Replacements in a nanobody designed against Gp65

The target was the protein Gp65, or the portion of it given here: MGRSRYVVSAYLYFDLKDVADPVAKMAVRRNEALEGNRFIAFPGCPLEGIELEDGQIEMRFPRGEEIRTVLINWLMYWGTPFRVLP

Its binding site consisted mainly of strands and adjoining loops, with hydrophobic and charged side chains lying close together. The binder was a nanobody (VHH) with this starting sequence: QVQLVESGGGLVQPGGSLRLSCAASGFTFSLYEMNWVRQPPGKGLEWVSAISLGGFFKYYADSVEGRFTIIRDNDKKMVYLQMTSLKTEDTAVYYCARVMDYYGDVDPEDIDPEGQGTQVTVSS

Computed backbone of the complex, before any changes:
């Protein structure tokens, strides 16, 4: 029974400038032309993000507890301030 | 109108290769995790593979890991499944499917195929 589930309930944000230099320098980017999204992945981070024009990184806030914990631990380990918005 | 059109299936011998394609339209393709699922004859849907929005993360069912590769091209709105070392148990109708919330376990019953699928038959 397919129910649904194309709904994102929250997003996580942090500023690229707040990412520790070793991690930021190792980031890998893939930009697309069609929609203009600027995808970015960081070493050790379990999710990719979208780099916004204002320098913020946007990620979908995971609903799965395990991957959410890994993501939060990664942010805390590197001291990256973040906020979660609905 | 959302459309997912699968193609590239066919009849192959065990050990053979095929590349499936999925053409997407009617939605913002790059905002969805894309998946392949399959339905073997007389059975329910079985999850095969997933790929993240920008393609940085790829996931596979244990039964296909090492033999199948998922690829996406966001500019062309395409998803592919490169299949090698095919086995008779890979015989199925293959569908691509989109999932927006891929950050948890995905139950195959929660994935709704939207296209007609493409038949892969692996037989001597």
């Amino acid at each position: 029974m397919g129910r649904s589930r194309y709904v994102v309930s929250a997003y996580l944000y942090f500023d690229l400038k707040d990412v520790a230099d070793p991690v930021a320098k190792m980031a890998v980017r893939r930009n697309e032309a069609l929609e203009g999204n600027r995808f970015i992945a960081f070493p050790g981070c379990p999710l990719e993000g979208i780099e916004l024009e204002d320098g913020q990184i946007e990620m979908r806030f995971p609903r799965g507890e395990e991957i959410r914990t890994v993501l939060i631990n990664w942010l805390m380990y590197w001291g990256t301030p973040f906020r979660v918005l609905p | 109108q959302v459309q997912l059109v699968e193609s590239g299936g066919g009849l192959v011998q065990p050990g053979g290769s095929l590349r499936l394609s999925c053409a997407a339209s009617g939605f913002t393709f790059s905002l969805y995790e894309m998946n392949w699922v399959r339905q073997p004859p007389g059975k329910g849907l079985e999850w095969v593979s997933a790929i993240s929005l920008g393609g940085f993360f790829k996931y596979y069912a244990d039964s296909v890991e090492g033999r199948f590769t998922i690829i996406r091209d966001n500019d062309k709105k395409m998803v592919y499944l490169q299949m090698t070392s095919l086995k008779t148990e890979d015989t199925a109708v293959y569908y691509c499917a989109r999932v927006m919330d891929y950050y948890g376990d995905v139950d195959p019953e929660d994935i709704d195929p939207e296209g007609q699928g493409t038949q892969v038959t692996v037989s001597s």

All structures and outcomes below were predicted by computation, and none was checked by experiment. Residues were numbered sequentially along each chain, without an antibody scheme.

Initially, binder residues 52 to 57 lay against target Arg30, Phe39 and Glu48. Binder Ser30, Asn74 and Asp75 met the target around Glu32, while binder Met100, Asp101 and Tyr103 reached target Arg60, Arg63 and Ile67. Each variant was made from, and compared with, the best design so far, termed the working design.

(1) Modelling of p.Phe56Leu indicated improved binding. Leu56 gave up the ring's contacts with target Val28 and Arg29 but still rested against Arg30, Phe39, Ile40, Ala41 and Glu48. Binder Ser52 and Gly55 gained contacts with target Glu48, and binder Phe57 with target Ala41, suggesting that the smaller hydrophobic side chain let the loop settle more closely. This variant became the working design.

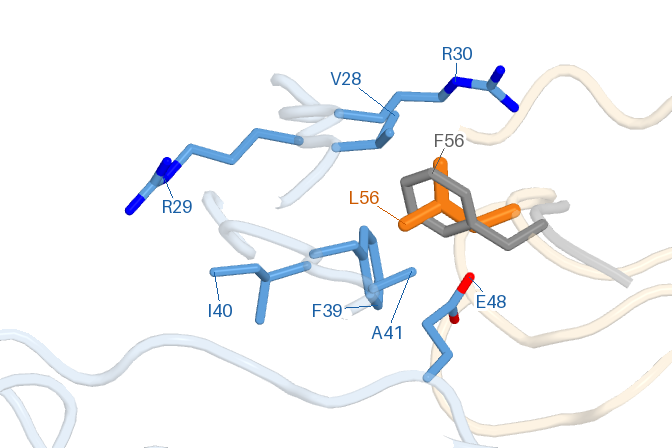
Replacement p.Phe56Leu near target Arg30, Phe39 and Glu48, with the old side chain gray, the new one orange and target residues blue. Here and below, any dashes link polar atoms that lie close in one sampled model; the text goes by what most predictions agree on, which may be fewer bonds.

(2) The p.Ser30Arg mutant was expected to bind far less avidly than the working design. Binder Ser30 had hydrogen-bonded to target Glu32 and Asn37, whereas the mutant could not be placed reliably. Although arginine complements glutamate in charge, it was probably too long for a position suited to a small hydroxyl group. The replacement was dropped.

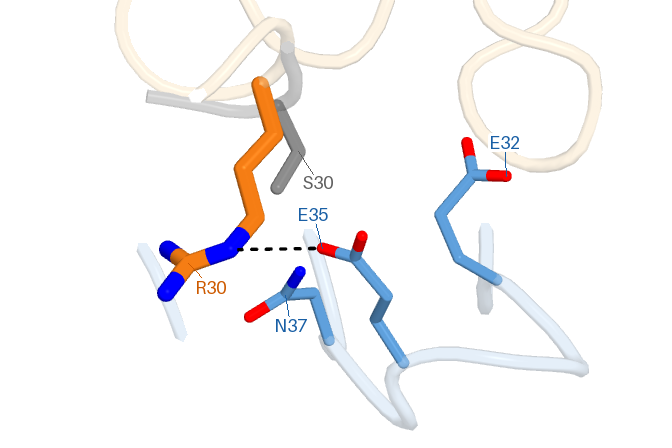
Replacement p.Ser30Arg near target Glu32, Glu35 and Asn37.

(3) With p.Ser52Arg, p.Phe57Asn and p.Met100Tyr, the complex was predicted to form much less readily. Binder Ser52 had hydrogen-bonded to target Glu48, and binder Phe57 had covered target Ala41 and Pro46 through Glu48; Met100 had made only marginal contact. No dependable binding arrangement emerged. Losing the hydroxyl or the ring was a plausible cause, and the variant was discarded.

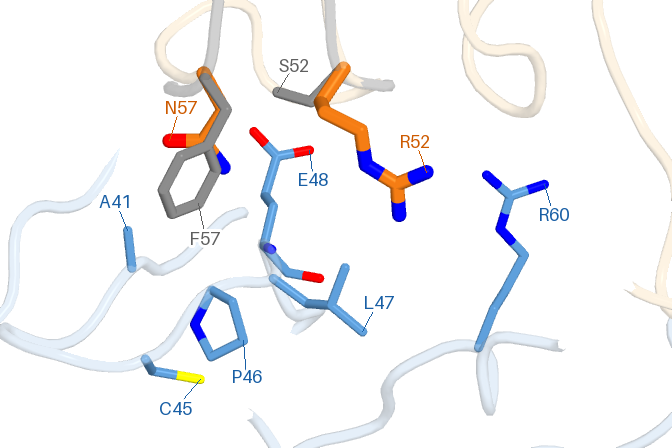
Replacements p.Phe57Asn and p.Ser52Arg, overlaid on the earlier pose, near target Pro46, Leu47 and Glu48.

(4) Introduced together, p.Gly55Trp, p.Phe57Tyr and p.Val106Glu severely compromised the predicted affinity. Trp55 lay against target Val28, Arg30 and Glu48, Tyr57 traded contact with target Ala41 for a hydrogen bond to the Cys45 backbone, and Glu106 grazed target Arg63. Binder positions 54 and 55 both lost their backbone hydrogen bonds to target Arg30, which may have outweighed the added packing. None was retained.

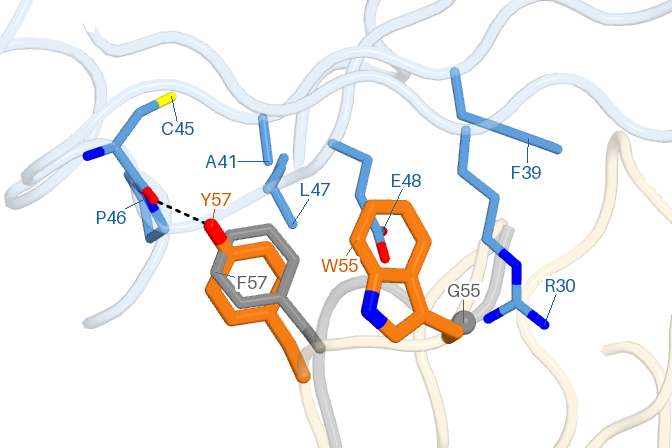
Replacements p.Phe57Tyr and p.Gly55Trp near target Arg30, Cys45 and Glu48.

(5) For the binder carrying p.Gly54Arg, p.Leu56Asn and p.Tyr103Phe, the computed association was strongly disfavored. Previously, the Gly54 backbone had bonded to target Arg30 and Glu48, Leu56 had occupied the patch around target Phe39, and Tyr103 had touched target Leu47 and Ile67. The new contacts could not be assigned. Crowding at 54 or polarity at 56 seemed likelier causes than the conservative change at 103, and the working design stood.

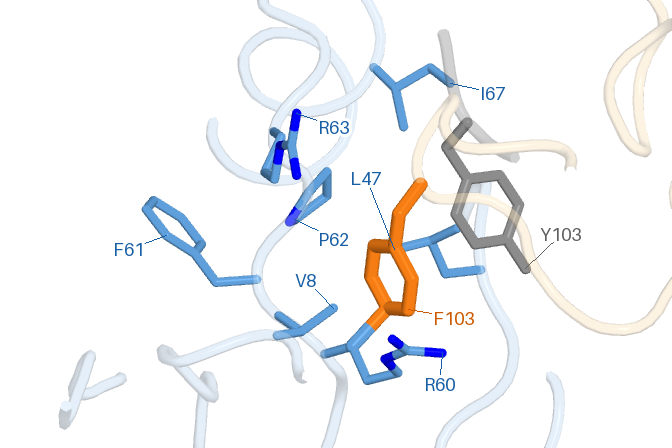
Replacement p.Tyr103Phe near target Leu47, Arg60 and Ile67.

(6) The pair p.Gly55Asp and p.Val106Pro registered as a regression in predicted binding. Asp55 formed a salt bridge with target Arg30, but the backbone bonds from binder position 55 to target Arg30 and Glu48 disappeared, as did that from Gly54 to Arg30. Position 106 remained without steady contact, and binder Asp105 lost its bond to target Gly64. The charge pair apparently did not repay these losses, and neither replacement was kept.

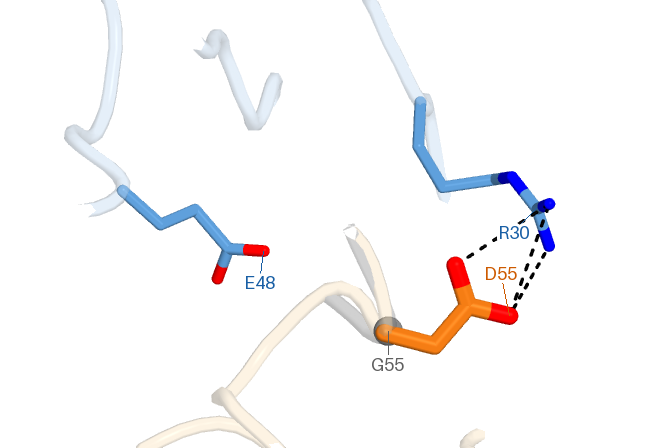
Replacement p.Gly55Asp near target Arg30 and Glu48.

(7) Modelling of p.Phe57Pro with p.Asp105Ser indicated greatly impaired binding. Phe57 had covered target Pro46 and Leu47, and Asp105 had bonded to the backbone of target Arg63 and Gly64. The variant had no well-defined placement and was rejected. Proline removes the aromatic surface and constrains the backbone, while serine lacks aspartate's charge, so either could have contributed.

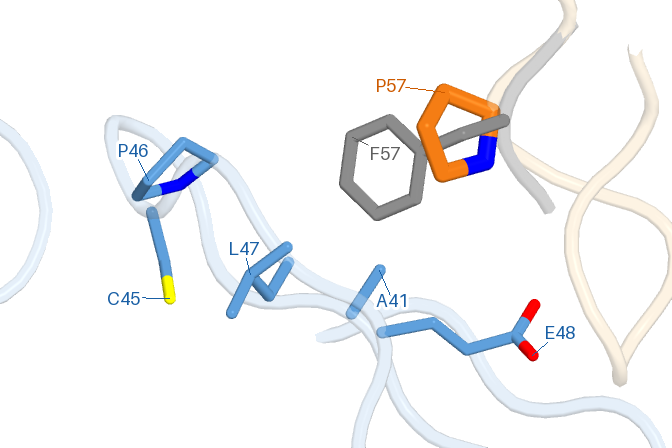
Replacement p.Phe57Pro, overlaid on the earlier pose, near target Ala41, Pro46 and Leu47.

(8) The mutant combining p.Met100Glu and p.Asp101Gly was expected to bind more avidly. Both positions only skimmed the target near Arg60, before and after. Binder Tyr102 gained contact with target Leu47 and the Arg60 backbone, and binder Leu31 bonded to Arg60, while binder Tyr103 left target Leu47 and Ile67. Moving the negative charge and adding a flexible glycine may have let this loop rearrange. Both replacements were carried forward.

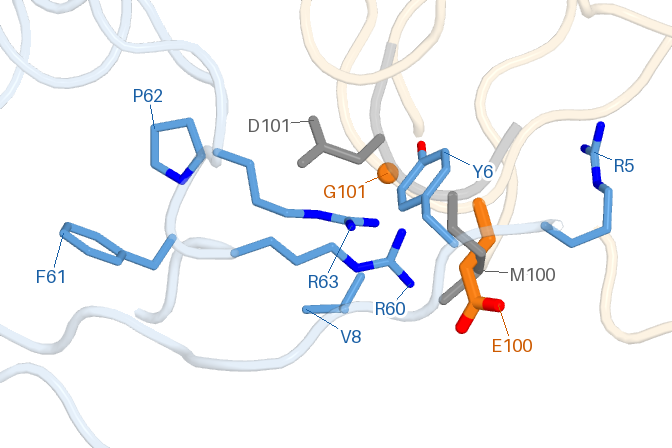
Replacements p.Asp101Gly and p.Met100Glu near target Tyr6, Arg60 and Arg63.

(9) Upon introduction of p.Leu31Pro, p.Gly55Met and p.Gly101Ala, the modelled complex formed far less readily. The Leu31 backbone had bonded to target Arg60, which Gly101 had brushed, and Gly55 had bonded to target Arg30 and Glu48. All three replacements reduce backbone freedom, a possible reason why no reliable geometry was found. They were set aside.

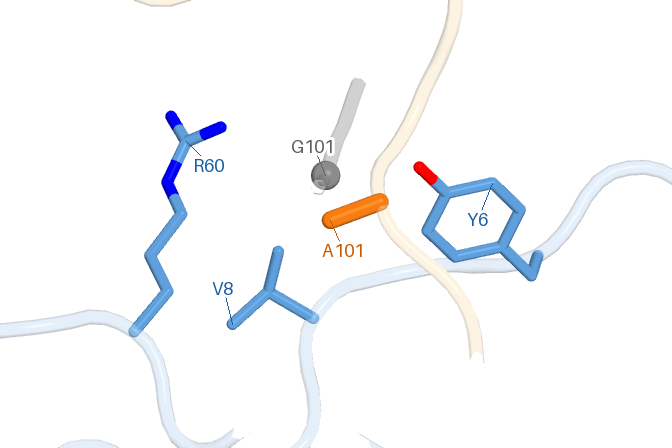
Replacement p.Gly101Ala, overlaid on the earlier pose, near target Tyr6, Val8 and Arg60.

(10) Introduced alone, p.Leu56Met lowered the computed affinity. Methionine touched the same target residues as leucine, including Val28, Phe39 and Ile40, and preserved the backbone bond to Glu48, so the contacts did not explain the result. Ordering a more flexible side chain may have cost more. Leu56 stayed.

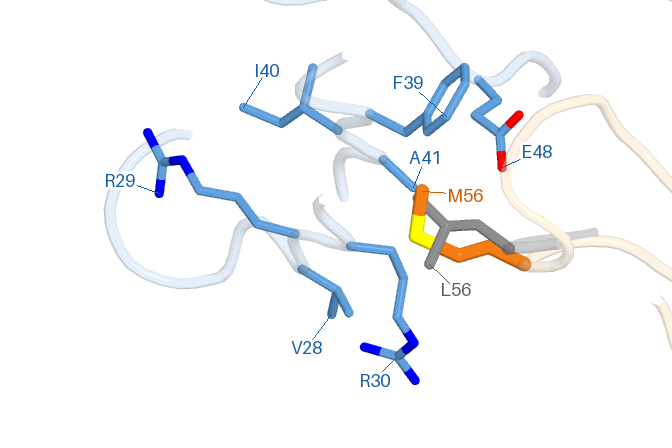
Replacement p.Leu56Met near target Val28, Phe39 and Ile40.

(11) For the binder carrying p.Leu31Ser, p.Leu53Met and p.Asp107Gly, the predicted association was favored over the working design. Ser31 preserved the backbone bond to target Arg60, and Met53 extended the packing from target Phe39 to Ile50 and Arg60. Position 107 had no lasting contact in either form. Elsewhere, binder Asp105 and Asp112 engaged target Tyr6 and Arg5, and binder Tyr102 exchanged target Arg60 and Pro62 for Ile67. The three were adopted, their separate contributions unresolved.

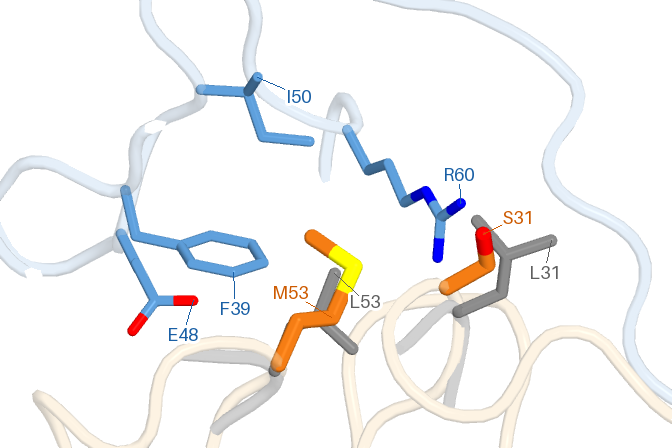
Replacements p.Leu53Met and p.Leu31Ser near target Phe39, Ile50 and Arg60.

(12) The pair p.Ser52Phe and p.Leu56Tyr registered as a large regression in modelled binding. Ser52 had hydrogen-bonded to target Glu48, and Leu56 had fitted against target Arg30 and Phe39. The variant could not be positioned with confidence, perhaps because two aromatic rings overfilled this region while removing the serine's bond. It was not kept.

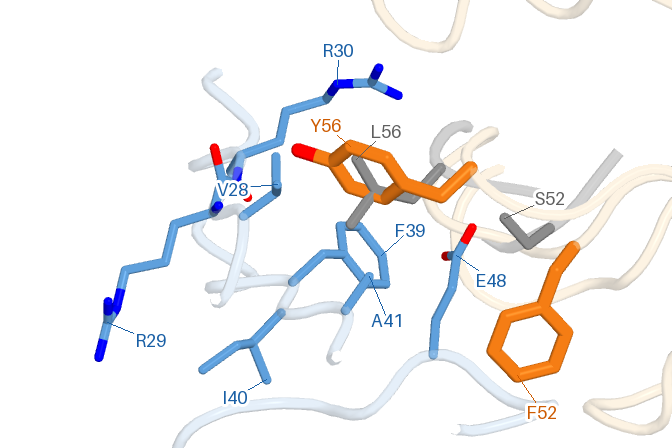
Replacements p.Leu56Tyr and p.Ser52Phe near target Arg30, Phe39 and Glu48.

(13) Modelling of p.Glu33Thr with p.Lys58Thr indicated improved binding. Neither position touched the target steadily before or after, so the effect was presumably indirect. Binder Glu100 gained a salt bridge with target Arg60 and a backbone bond to Arg63, while binder Ser31 and Met53 released Arg60 and binder Thr28 left target Glu35. Both threonines entered the working design.

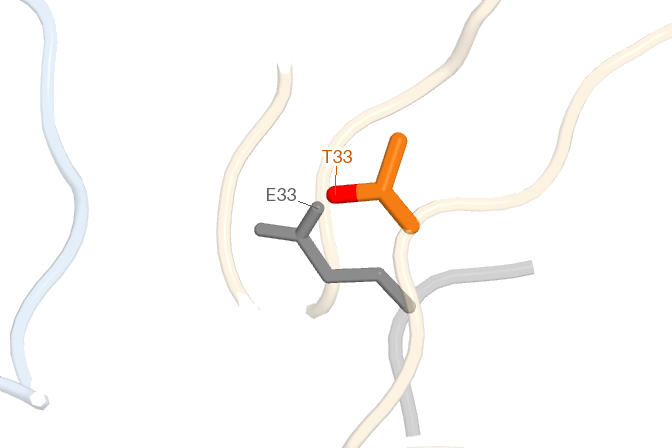
Replacement p.Glu33Thr, with no target residue near enough to be drawn.

(14) The p.Gly54Asp mutant was expected to bind far less avidly. The Gly54 backbone had bonded to target Arg30 and Glu48, and no trustworthy placement remained with aspartate. A carboxylate here probably crowded the loop, repelled target Glu48, or disfavored a conformation accessible to glycine. Gly54 was retained.

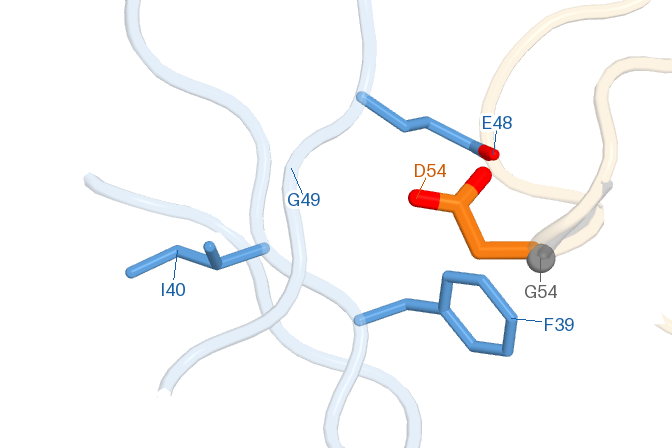
Replacement p.Gly54Asp, overlaid on the earlier pose, near target Phe39, Glu48 and Gly49.

(15) With p.Ser52Gly, p.Tyr102Lys and p.Asp105Ser, the complex was predicted to form much less readily. Gly52 lacked the hydrogen bond to target Glu48. Lys102 merely grazed target Glu66 and Ile67, whereas tyrosine had lain against Leu47, Arg60, Pro62 and Ile67. Ser105 lost the salt bridge to target Arg63 and the bonds to the nearby target backbone. Any of these losses could have mattered, and the variant was discarded.

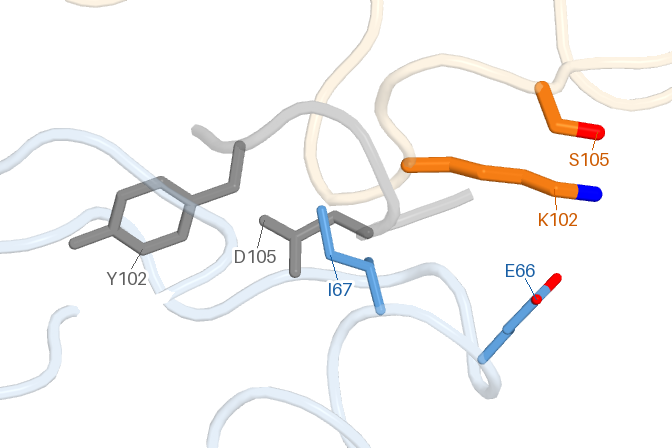
Replacements p.Tyr102Lys and p.Asp105Ser, with the old binder overlaid on the new pose, near target Glu66 and Ile67.

(16) Introduced together, p.Leu56Phe, p.Glu100Asp and p.Tyr102Asn roughly conserved the predicted affinity. Phe56 added contact with target Arg29, while its neighbors lost the contacts gained in variant 1. Asp100 maintained the salt bridge to target Arg60, and Asn102 still met target Leu47 and Arg60, though no longer Pro62, Ile67 or Glu48. The preserved hold on Arg60 may have sufficed. The working design was unchanged.

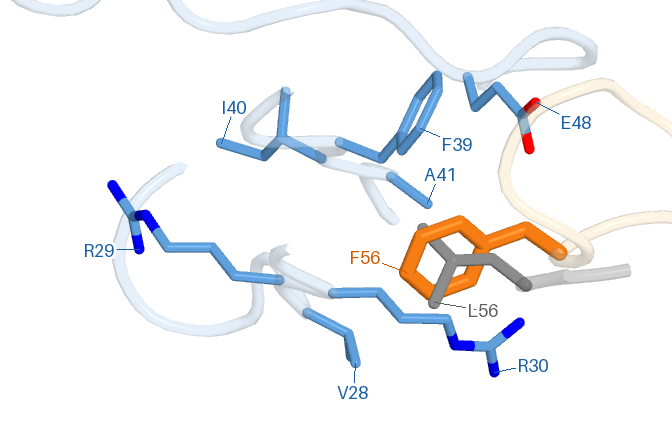
Replacement p.Leu56Phe near target Arg29, Phe39 and Glu48.

(17) For the binder carrying p.Leu56Phe and p.Glu100Gly, the computed association was strongly disfavored. Phe56 behaved as in variant 16, but Gly100 offered target Arg60 only a backbone bond in place of packing and a salt bridge. The contrast pointed to the missing carboxylate, although the two variants also differed at binder position 102. Neither replacement was adopted.

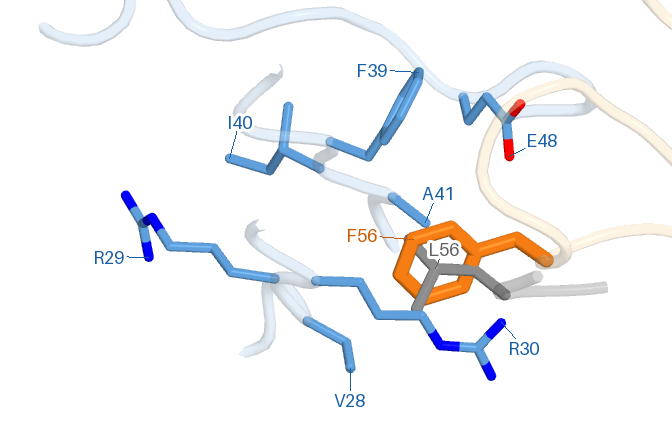
Replacement p.Leu56Phe near target Val28, Arg30 and Ala41.

Variant 13 was the best design overall, with a confidently modelled interface and far better predicted binding than the start. It carried p.Leu31Ser, p.Glu33Thr, p.Leu53Met, p.Phe56Leu, p.Lys58Thr, p.Met100Glu, p.Asp101Gly and p.Asp107Gly.

Final sequence: QVQLVESGGGLVQPGGSLRLSCAASGFTFSSYTMNWVRQPPGKGLEWVSAISMGGLFTYYADSVEGRFTIIRDNDKKMVYLQMTSLKTEDTAVYYCARVEGYYGDVGPEDIDPEGQGTQVTVSS

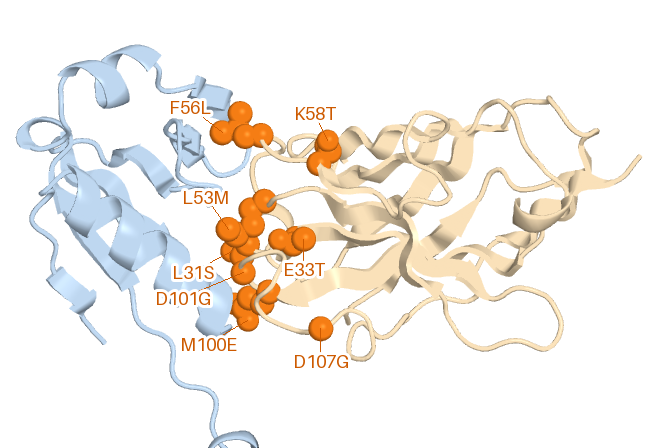
The final complex, with the target pale blue, the binder pale orange and side chains that differ from the start as orange spheres.

Overall, the predictions favored a binder whose residues 52 to 57 fitted closely around target Arg30, Phe39 and Glu48. This meant a small hydrogen-bonding serine at 52, a hydrophobic side chain at 53, glycines at 54 and 55 for backbone bonding, leucine in preference to phenylalanine or methionine at 56, and phenylalanine at 57 over target Pro46 and Leu47. Of these preferences, only those at 54 and 56 were isolated by single replacements.

On one flank, the predictions favored a small polar residue at binder position 30, which joined Asn74 and Asp75 in holding the target from Glu32 to Asn37. On the other, they favored acidic side chains at binder positions 100 and 105, facing target Arg60 and Arg63, and a residue at 102, tyrosine or possibly asparagine, that reached target Leu47 and Arg60. They disfavored variants that put bulky side chains at binder positions 30 or 52, replaced Gly54, Gly55 or Phe57, or removed the charge at 100 or 105. New packing or a new salt bridge did not appear to compensate for lost backbone bonds to target Arg30.